Substitutions in a minibinder against a Paracoccus CcdB family protein

Target, a CcdB family protein from Paracoccus: MAQFDVYRLPDGRHLVDLQTDLVTVEASRITAPMVRPTSPLALTRLTPPVRLNDQDWVVIVPQLAAIPARNLRQRVGSLSDHADEIFRAIDILTHGF

Starting binder, 63 residues: SKIIKEAEELYELMIAAAKAKDEKELLELLKIFEKKFPDISPQYHGMAAMIVQNGIRKIRESS

The predicted pose of the binder on its target:
Amino acid sequence: MAQFDVYRLPDGRHLVDLQTDLVTVEASRITAPMVRPTSPLALTRLTPPVRLNDQDWVVIVPQLAAIPARNLRQRVGSLSDHADEIFRAIDILTHGF
Amino acid sequence: SKIIKEAEELYELMIAAAKAKDEKELLELLKIFEKKFPDISPQYHGMAAMIVQNGIRKIRESS
């Protein structure tokens, strides 16, 4: 389980793990959801476009949530090659201005 | 009213994290925040944790 791993939930939602390897939290992971680019949620500069397994997605960085690590079971890929775009969105969100 | 208080405390955490001098201080800020709000929503908890971990990343990048 590593930062930028992507999981598919039983209900079909996709979450990207944004928890840093620098902070060990056994019980939970910071996650953001991913949606298809045609979703109405894909309308802001805080929703970086990414590719995963030859498909286009957007990461909805503003919808961060701490999710129990035990709920992240089915790994379907990684967004580590999109780290810079995701970090840029995180920087904007956490500085607030 | 609970939502307003959580947002105010998140803003204060952002300010304190920007002033933090090292990673230990940042982790302590998160522990204090979690103790203050034991029933915090996953969304506010995720945001608070991200403020702290992004602060740690910035310190490591500048050193």

The site combined a hydrophobic patch (target Leu18, Ile30, Leu64, Ile90 and Leu93) with a loop around target Thr20, a strand carrying target Ala66 and the acidic target Asp91. The binder met it mainly through helix 3. All structures and binding changes here were computed, not measured. Each variant was made from the best binder so far, the incumbent, and compared with it.

The first variant paired p.His45Phe with p.Arg57Glu in helix 3. His45 had rested on target Ala66, while Arg57 had touched target Phe87 and formed a salt bridge with target Asp91. The pair was predicted to be severely damaging. No reliable binding mode emerged, plausibly because glutamate repelled the aspartate.

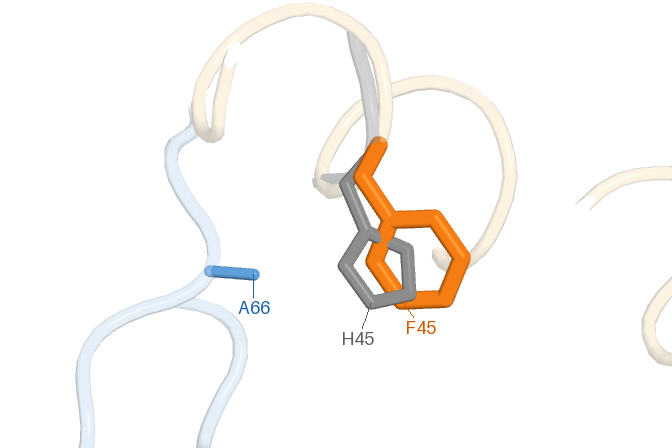
p.His45Phe overlaid on the incumbent's pose near target Ala66, with the old side chain gray, the new one orange and target residues blue. The close-ups each come from a single predicted structure, whose polar contacts are dashed; the text counts only contacts that most of the models share.

In helix 1, p.Ile3Glu replaced an isoleucine with no stable target contact. It was expected to enhance affinity and joined the incumbent. Glu3 made no stable contact either, and binder Leu27 lost its contact with target Val23, so the interface did not explain the gain.

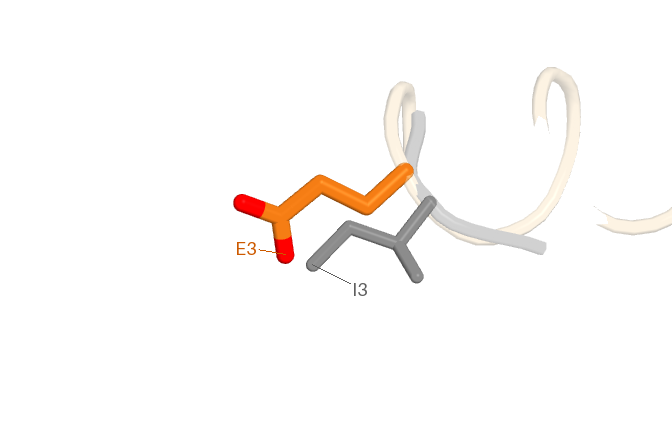
p.Ile3Glu, with no target residue close enough to draw.

Next, p.Gln43Lys and p.Met47Arg altered the early part of helix 3, where Gln43 had grazed target Leu64 and Ala65, and Met47 had lain against target Leu93. The predicted loss was large. The binder could not be placed reliably, perhaps because positive charges are costly to bury against hydrophobic residues.

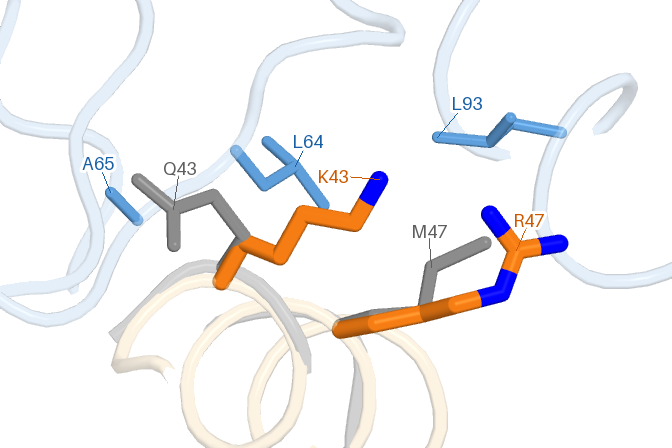
p.Met47Arg and p.Gln43Lys overlaid near target Leu64, Ala65 and Leu93.

Another variant combined p.Pro42Arg and p.Gln53Asn in helix 3. Pro42 had shared a backbone hydrogen bond with target Ala66, and Gln53 had bonded to the backbone of target Leu18 and Thr20. The pair was expected to reduce affinity sharply and left no dependable pose. Asparagine may have been too short to reach the loop, though losing the proline could also have contributed.

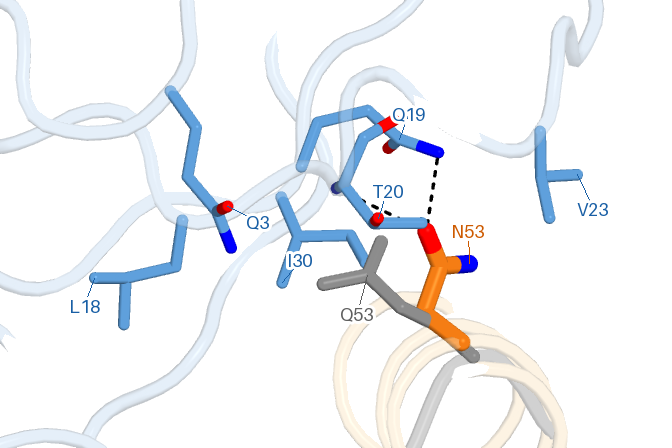
p.Gln53Asn near target Leu18, Gln19 and Thr20.

The substitutions p.Gln43Arg and p.Arg57Met replaced the glutamine skimming target Leu64 and Ala65 and the arginine paired with target Asp91. A large predicted loss followed, with the binder's placement uncertain. Methionine cannot form a salt bridge, a likely contributor, but the two effects were not separated.

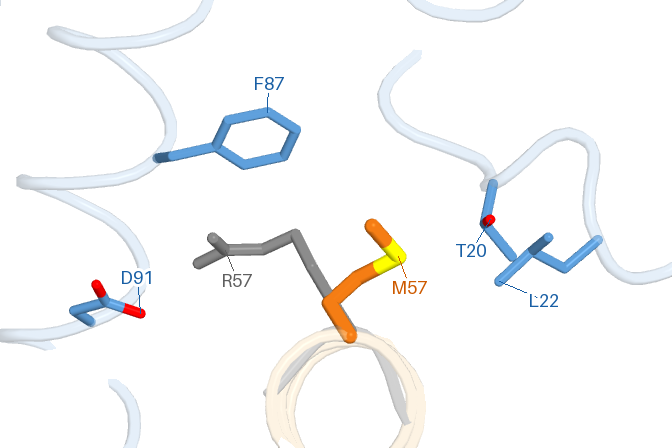
p.Arg57Met overlaid near target Leu22, Phe87 and Asp91.

In helix 1, p.Tyr11Arg changed a tyrosine that had touched target Phe97 in the starting design but had no consistent contact in the incumbent. It was predicted to be damaging. Arg11 also lacked a consistent partner, leaving the loss unexplained by contacts.

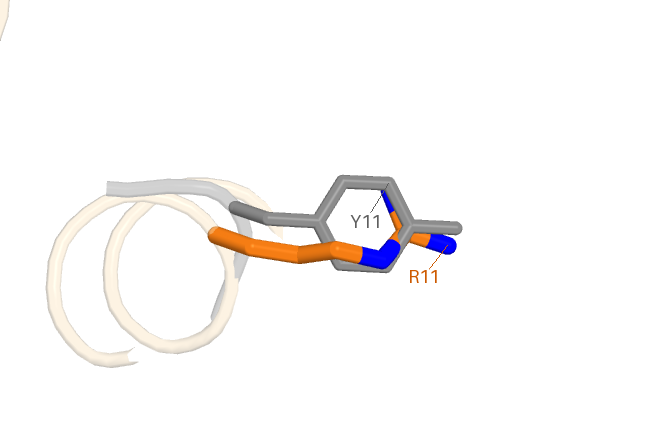
p.Tyr11Arg, with no target residue in drawing range.

Then p.Arg57Glu was tried alone, replacing the arginine against target Phe87 and Asp91. It was expected to reduce affinity greatly, and no credible pose remained. This charge reversal was therefore sufficient without a change at binder His45, probably because it turned attraction to the aspartate into repulsion.

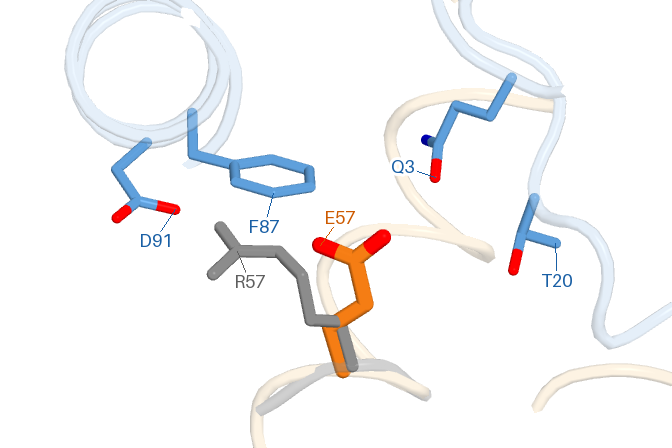
p.Arg57Glu overlaid near target Thr20, Phe87 and Asp91.

The pair p.Gln53Met and p.Asn54Asp changed neighboring amides. Gln53 had held the target loop's backbone, while Asn54 had touched target Ile90 and hydrogen-bonded to target Asp91 and Thr94. The variant was predicted to be highly damaging and had no settled placement. Either change could have been responsible, since methionine's side chain donates no hydrogen bonds and aspartate would set one acid beside another.

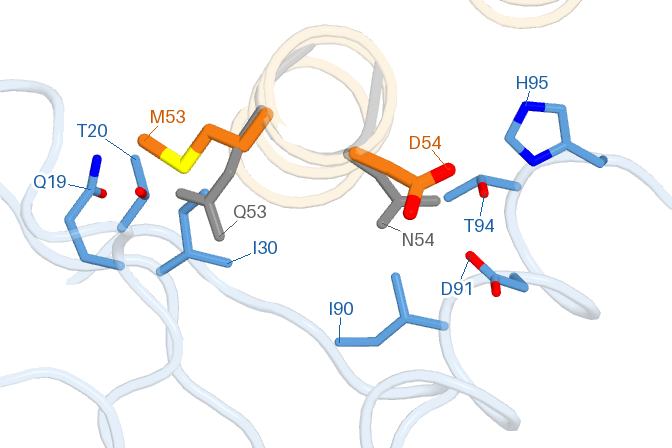
p.Gln53Met and p.Asn54Asp overlaid near target Gln19, Thr20, Asp91 and Thr94.

With p.His45Met and p.Gly46Leu, the changes fell on the histidine against target Ala66 and a helix 3 glycine that had brushed target Ile30, Leu64, Ala65 and Ala66. The predicted loss was severe. No trustworthy complex formed, possibly because leucine needed room where the helix ran close to the target.

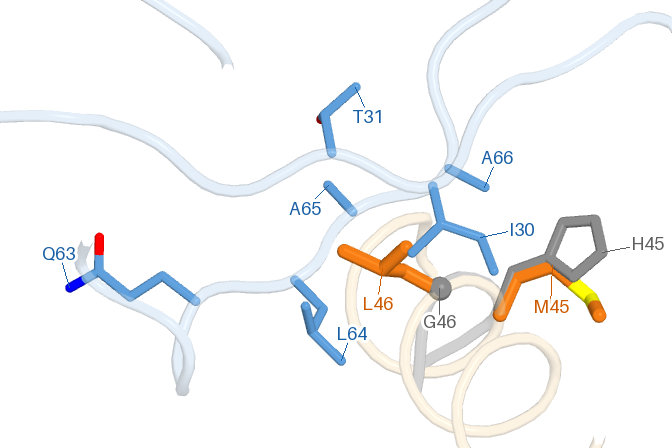
p.Gly46Leu and p.His45Met overlaid near target Ile30, Leu64, Ala65 and Ala66.

In the middle of helix 3, p.Ala49Gly accompanied p.Met50Leu. Ala49 had contacted target Ile30, and Met50 had sat among target Leu18, Ile30, Leu64 and Ile90. The pair was predicted to be advantageous and was carried forward. Gly49 only grazed target Ile30, Leu50 exchanged target Leu18 for target Thr94, and binder Ile15 reached target Phe97. The less flexible leucine may have suited the patch, but neither substitution was tested alone.

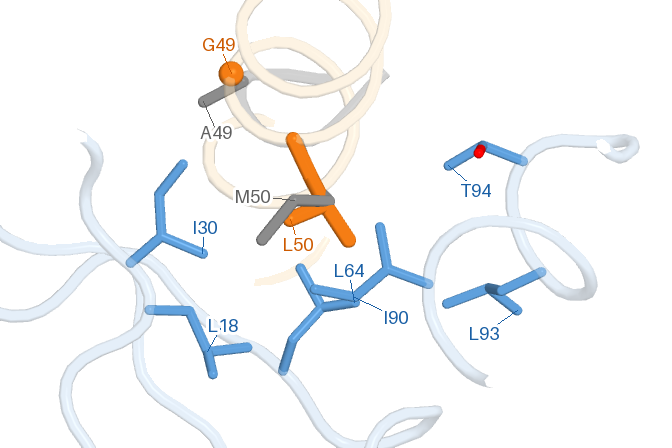
p.Met50Leu and p.Ala49Gly near target Ile30, Leu64, Ile90 and Thr94.

The single substitution p.Gly46Trp replaced the glycine lying close to target Ile30 and Leu64 through Ala66. It was expected to reduce affinity markedly. Trp46 hydrogen-bonded to target Gln19 and contacted target Val25, Ser28, Ile30 and Ala66, but the binder shifted, losing its Pro42 backbone bond and its Met47 contacts with target Leu64 and Leu93. Bulk here seemed incompatible with the original seating.

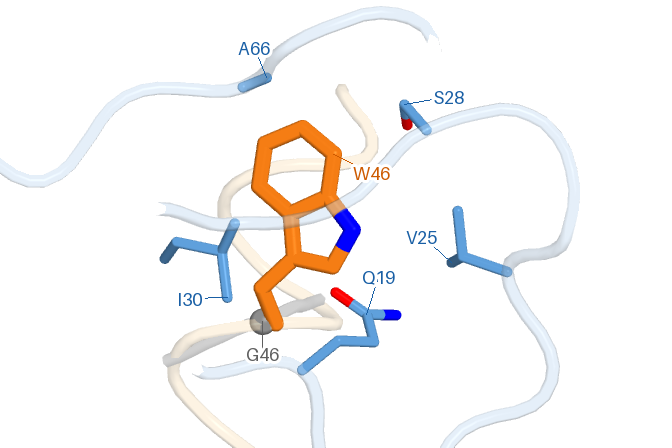
p.Gly46Trp in the new pose, near target Gln19, Val25, Ser28, Ile30 and Ala66.

Next, p.Gln53Val replaced the glutamine bonded to the backbone of target Leu18 and Thr20. The result was a large predicted loss, without a reliable pose. A short, nonpolar side chain cannot make those bonds, which probably explained it.

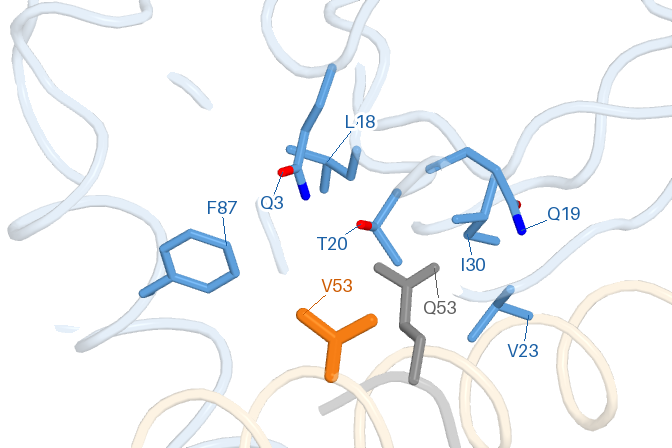
p.Gln53Val near target Leu18, Gln19 and Thr20.

The substitutions p.Tyr44Ala and p.Ser62Ala changed two helix 3 residues without lasting target contacts. They brought a predicted gain, and both entered the incumbent. Neither alanine engaged the target, although binder Gln43 now rested on target Ala65. Alanine's preference for helices may have steadied the binding helix, but the contacts offered little explanation.

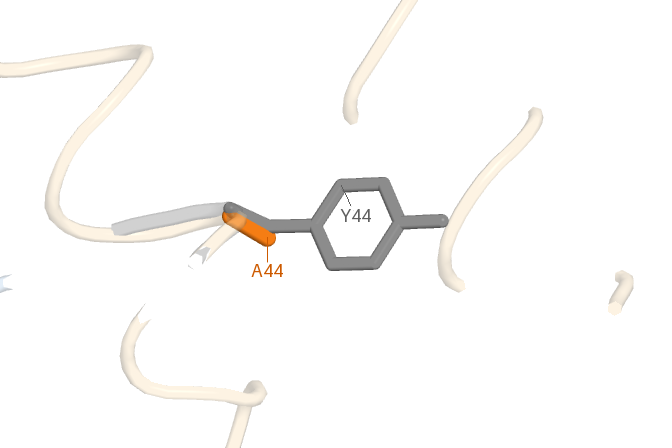
p.Tyr44Ala, with no target residue near enough to show.

Another variant joined p.Leu50Trp to p.Asn54Lys. Leu50 had nestled among target Ile30, Leu64, Ile90 and Thr94, and Asn54 had bonded to target Asp91 and Thr94. Together they were predicted to be very damaging, and the pose became uncertain. Tryptophan may have overfilled the patch, or lysine may have failed to reproduce the amide's bonds.

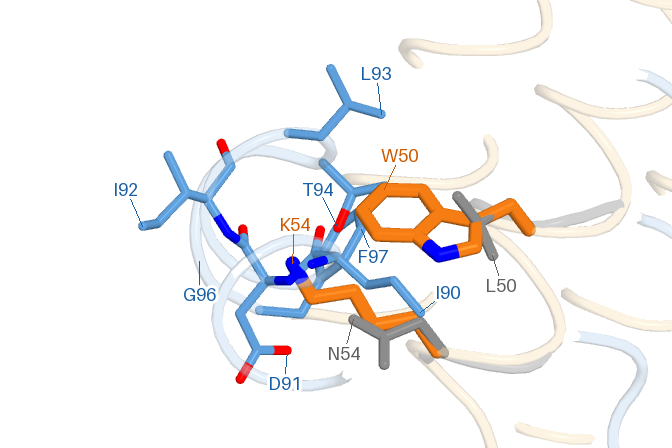
p.Leu50Trp and p.Asn54Lys overlaid near target Ile90, Asp91, Leu93 and Thr94.

Late in helix 3, p.Lys58Met replaced a lysine salt-bridged to target Asp91. It was predicted to be tolerated, with essentially no change, and the incumbent kept lysine. Met58 lay against target His95 and Phe97 instead, so new packing may have offset the lost charge pair.

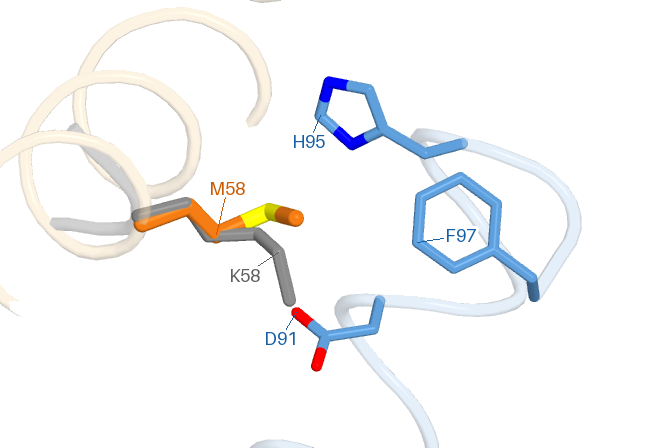
p.Lys58Met near target Asp91, His95 and Phe97.

The pair p.Ile56Met and p.Arg57Tyr changed an isoleucine on target Val23 and the arginine contacting target Leu22, Phe87 and Asp91. It was expected to reduce affinity substantially. Met56 only brushed target Leu22, while Tyr57 touched target Phe87 and hydrogen-bonded to target Asp84. The binder moved and lost contacts with target Ala65 and Ala66, perhaps because the salt bridge no longer positioned it.

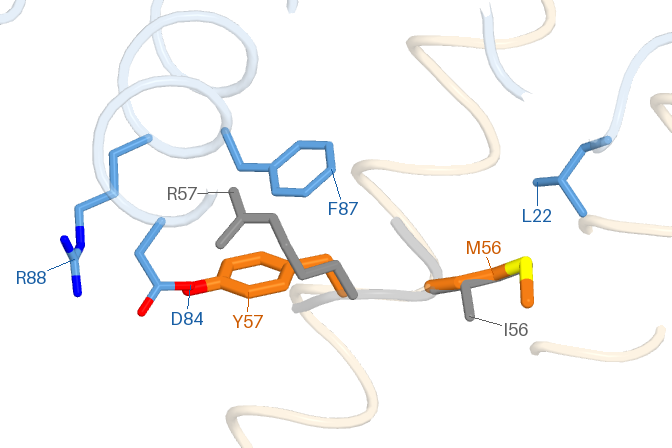
p.Arg57Tyr and p.Ile56Met in the new pose, near target Leu22, Asp84 and Phe87.

At the start of helix 3, p.Pro42Val replaced the proline whose backbone had bonded to target Ala66. The predicted loss was large. Val42 contacted target Ser28 and Ala66, but the pose shifted, the bond disappeared, and binder His45, Met47 and Leu50 each lost a contact. Proline's rigid ring probably helped present the backbone to the target strand.

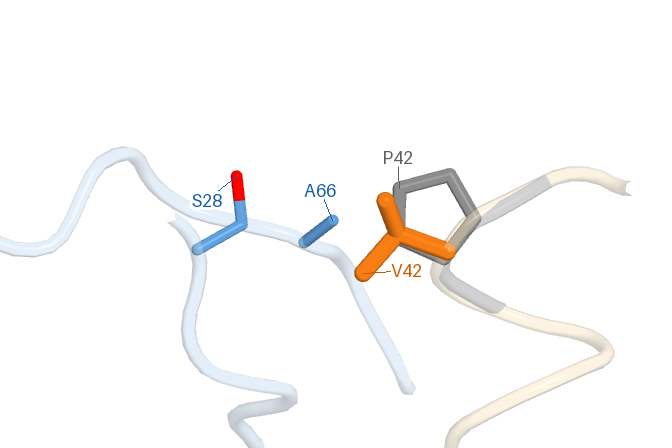
p.Pro42Val in the new pose, near target Ser28 and Ala66.

With p.Gln53Tyr, an aromatic ring replaced the amide bonded to target Gln19 and the backbone of target Leu18 and Thr20. This was predicted to be strongly damaging. Tyr53 touched target Gln19, Thr20, Val23 and Ile30 but made none of those bonds, suggesting that packing could not replace them.

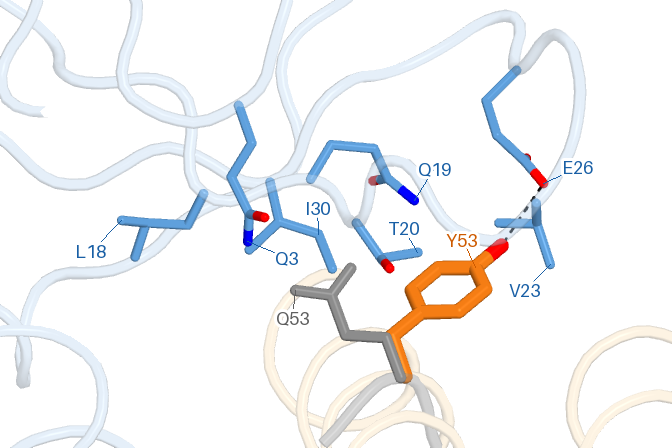
p.Gln53Tyr near target Gln19, Thr20, Val23 and Ile30.

The best design carried p.Ile3Glu, p.Tyr44Ala, p.Ala49Gly, p.Met50Leu and p.Ser62Ala. It showed a large predicted gain over the start, with a confidently modelled interface.

Its sequence: SKEIKEAEELYELMIAAAKAKDEKELLELLKIFEKKFPDISPQAHGMAGLIVQNGIRKIREAS

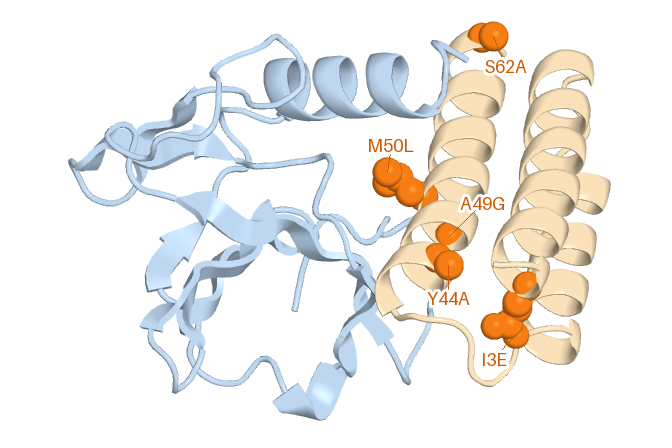
The final complex, with the target pale blue, the binder pale orange and side chains differing from the start as orange spheres.

Overall, the predictions favored a helix with a hydrophobic center held between polar anchors. In the center, binder Met47, Leu50 and Ile51 covered the target patch with medium-sized nonpolar side chains. On one side, binder Pro42 bonded to the backbone of target Ala66, and binder Gly46 apparently allowed a close approach. On the other, binder Gln53 offered a long amide to the target loop, binder Asn54 a short amide to target Asp91 and Thr94, and binder Arg57 a positive charge to target Asp91. The evidence for binder positions 47, 50 and 54 came only from paired substitutions, and position 51 was never varied.

Binder position 58 accepted lysine or methionine, and some predicted gains arose outside the contact surface. The predictions argued against bulk at binder position 46, replacing Pro42 or Gln53, and removing or reversing the charge of Arg57, even when the new side chain found contacts of its own.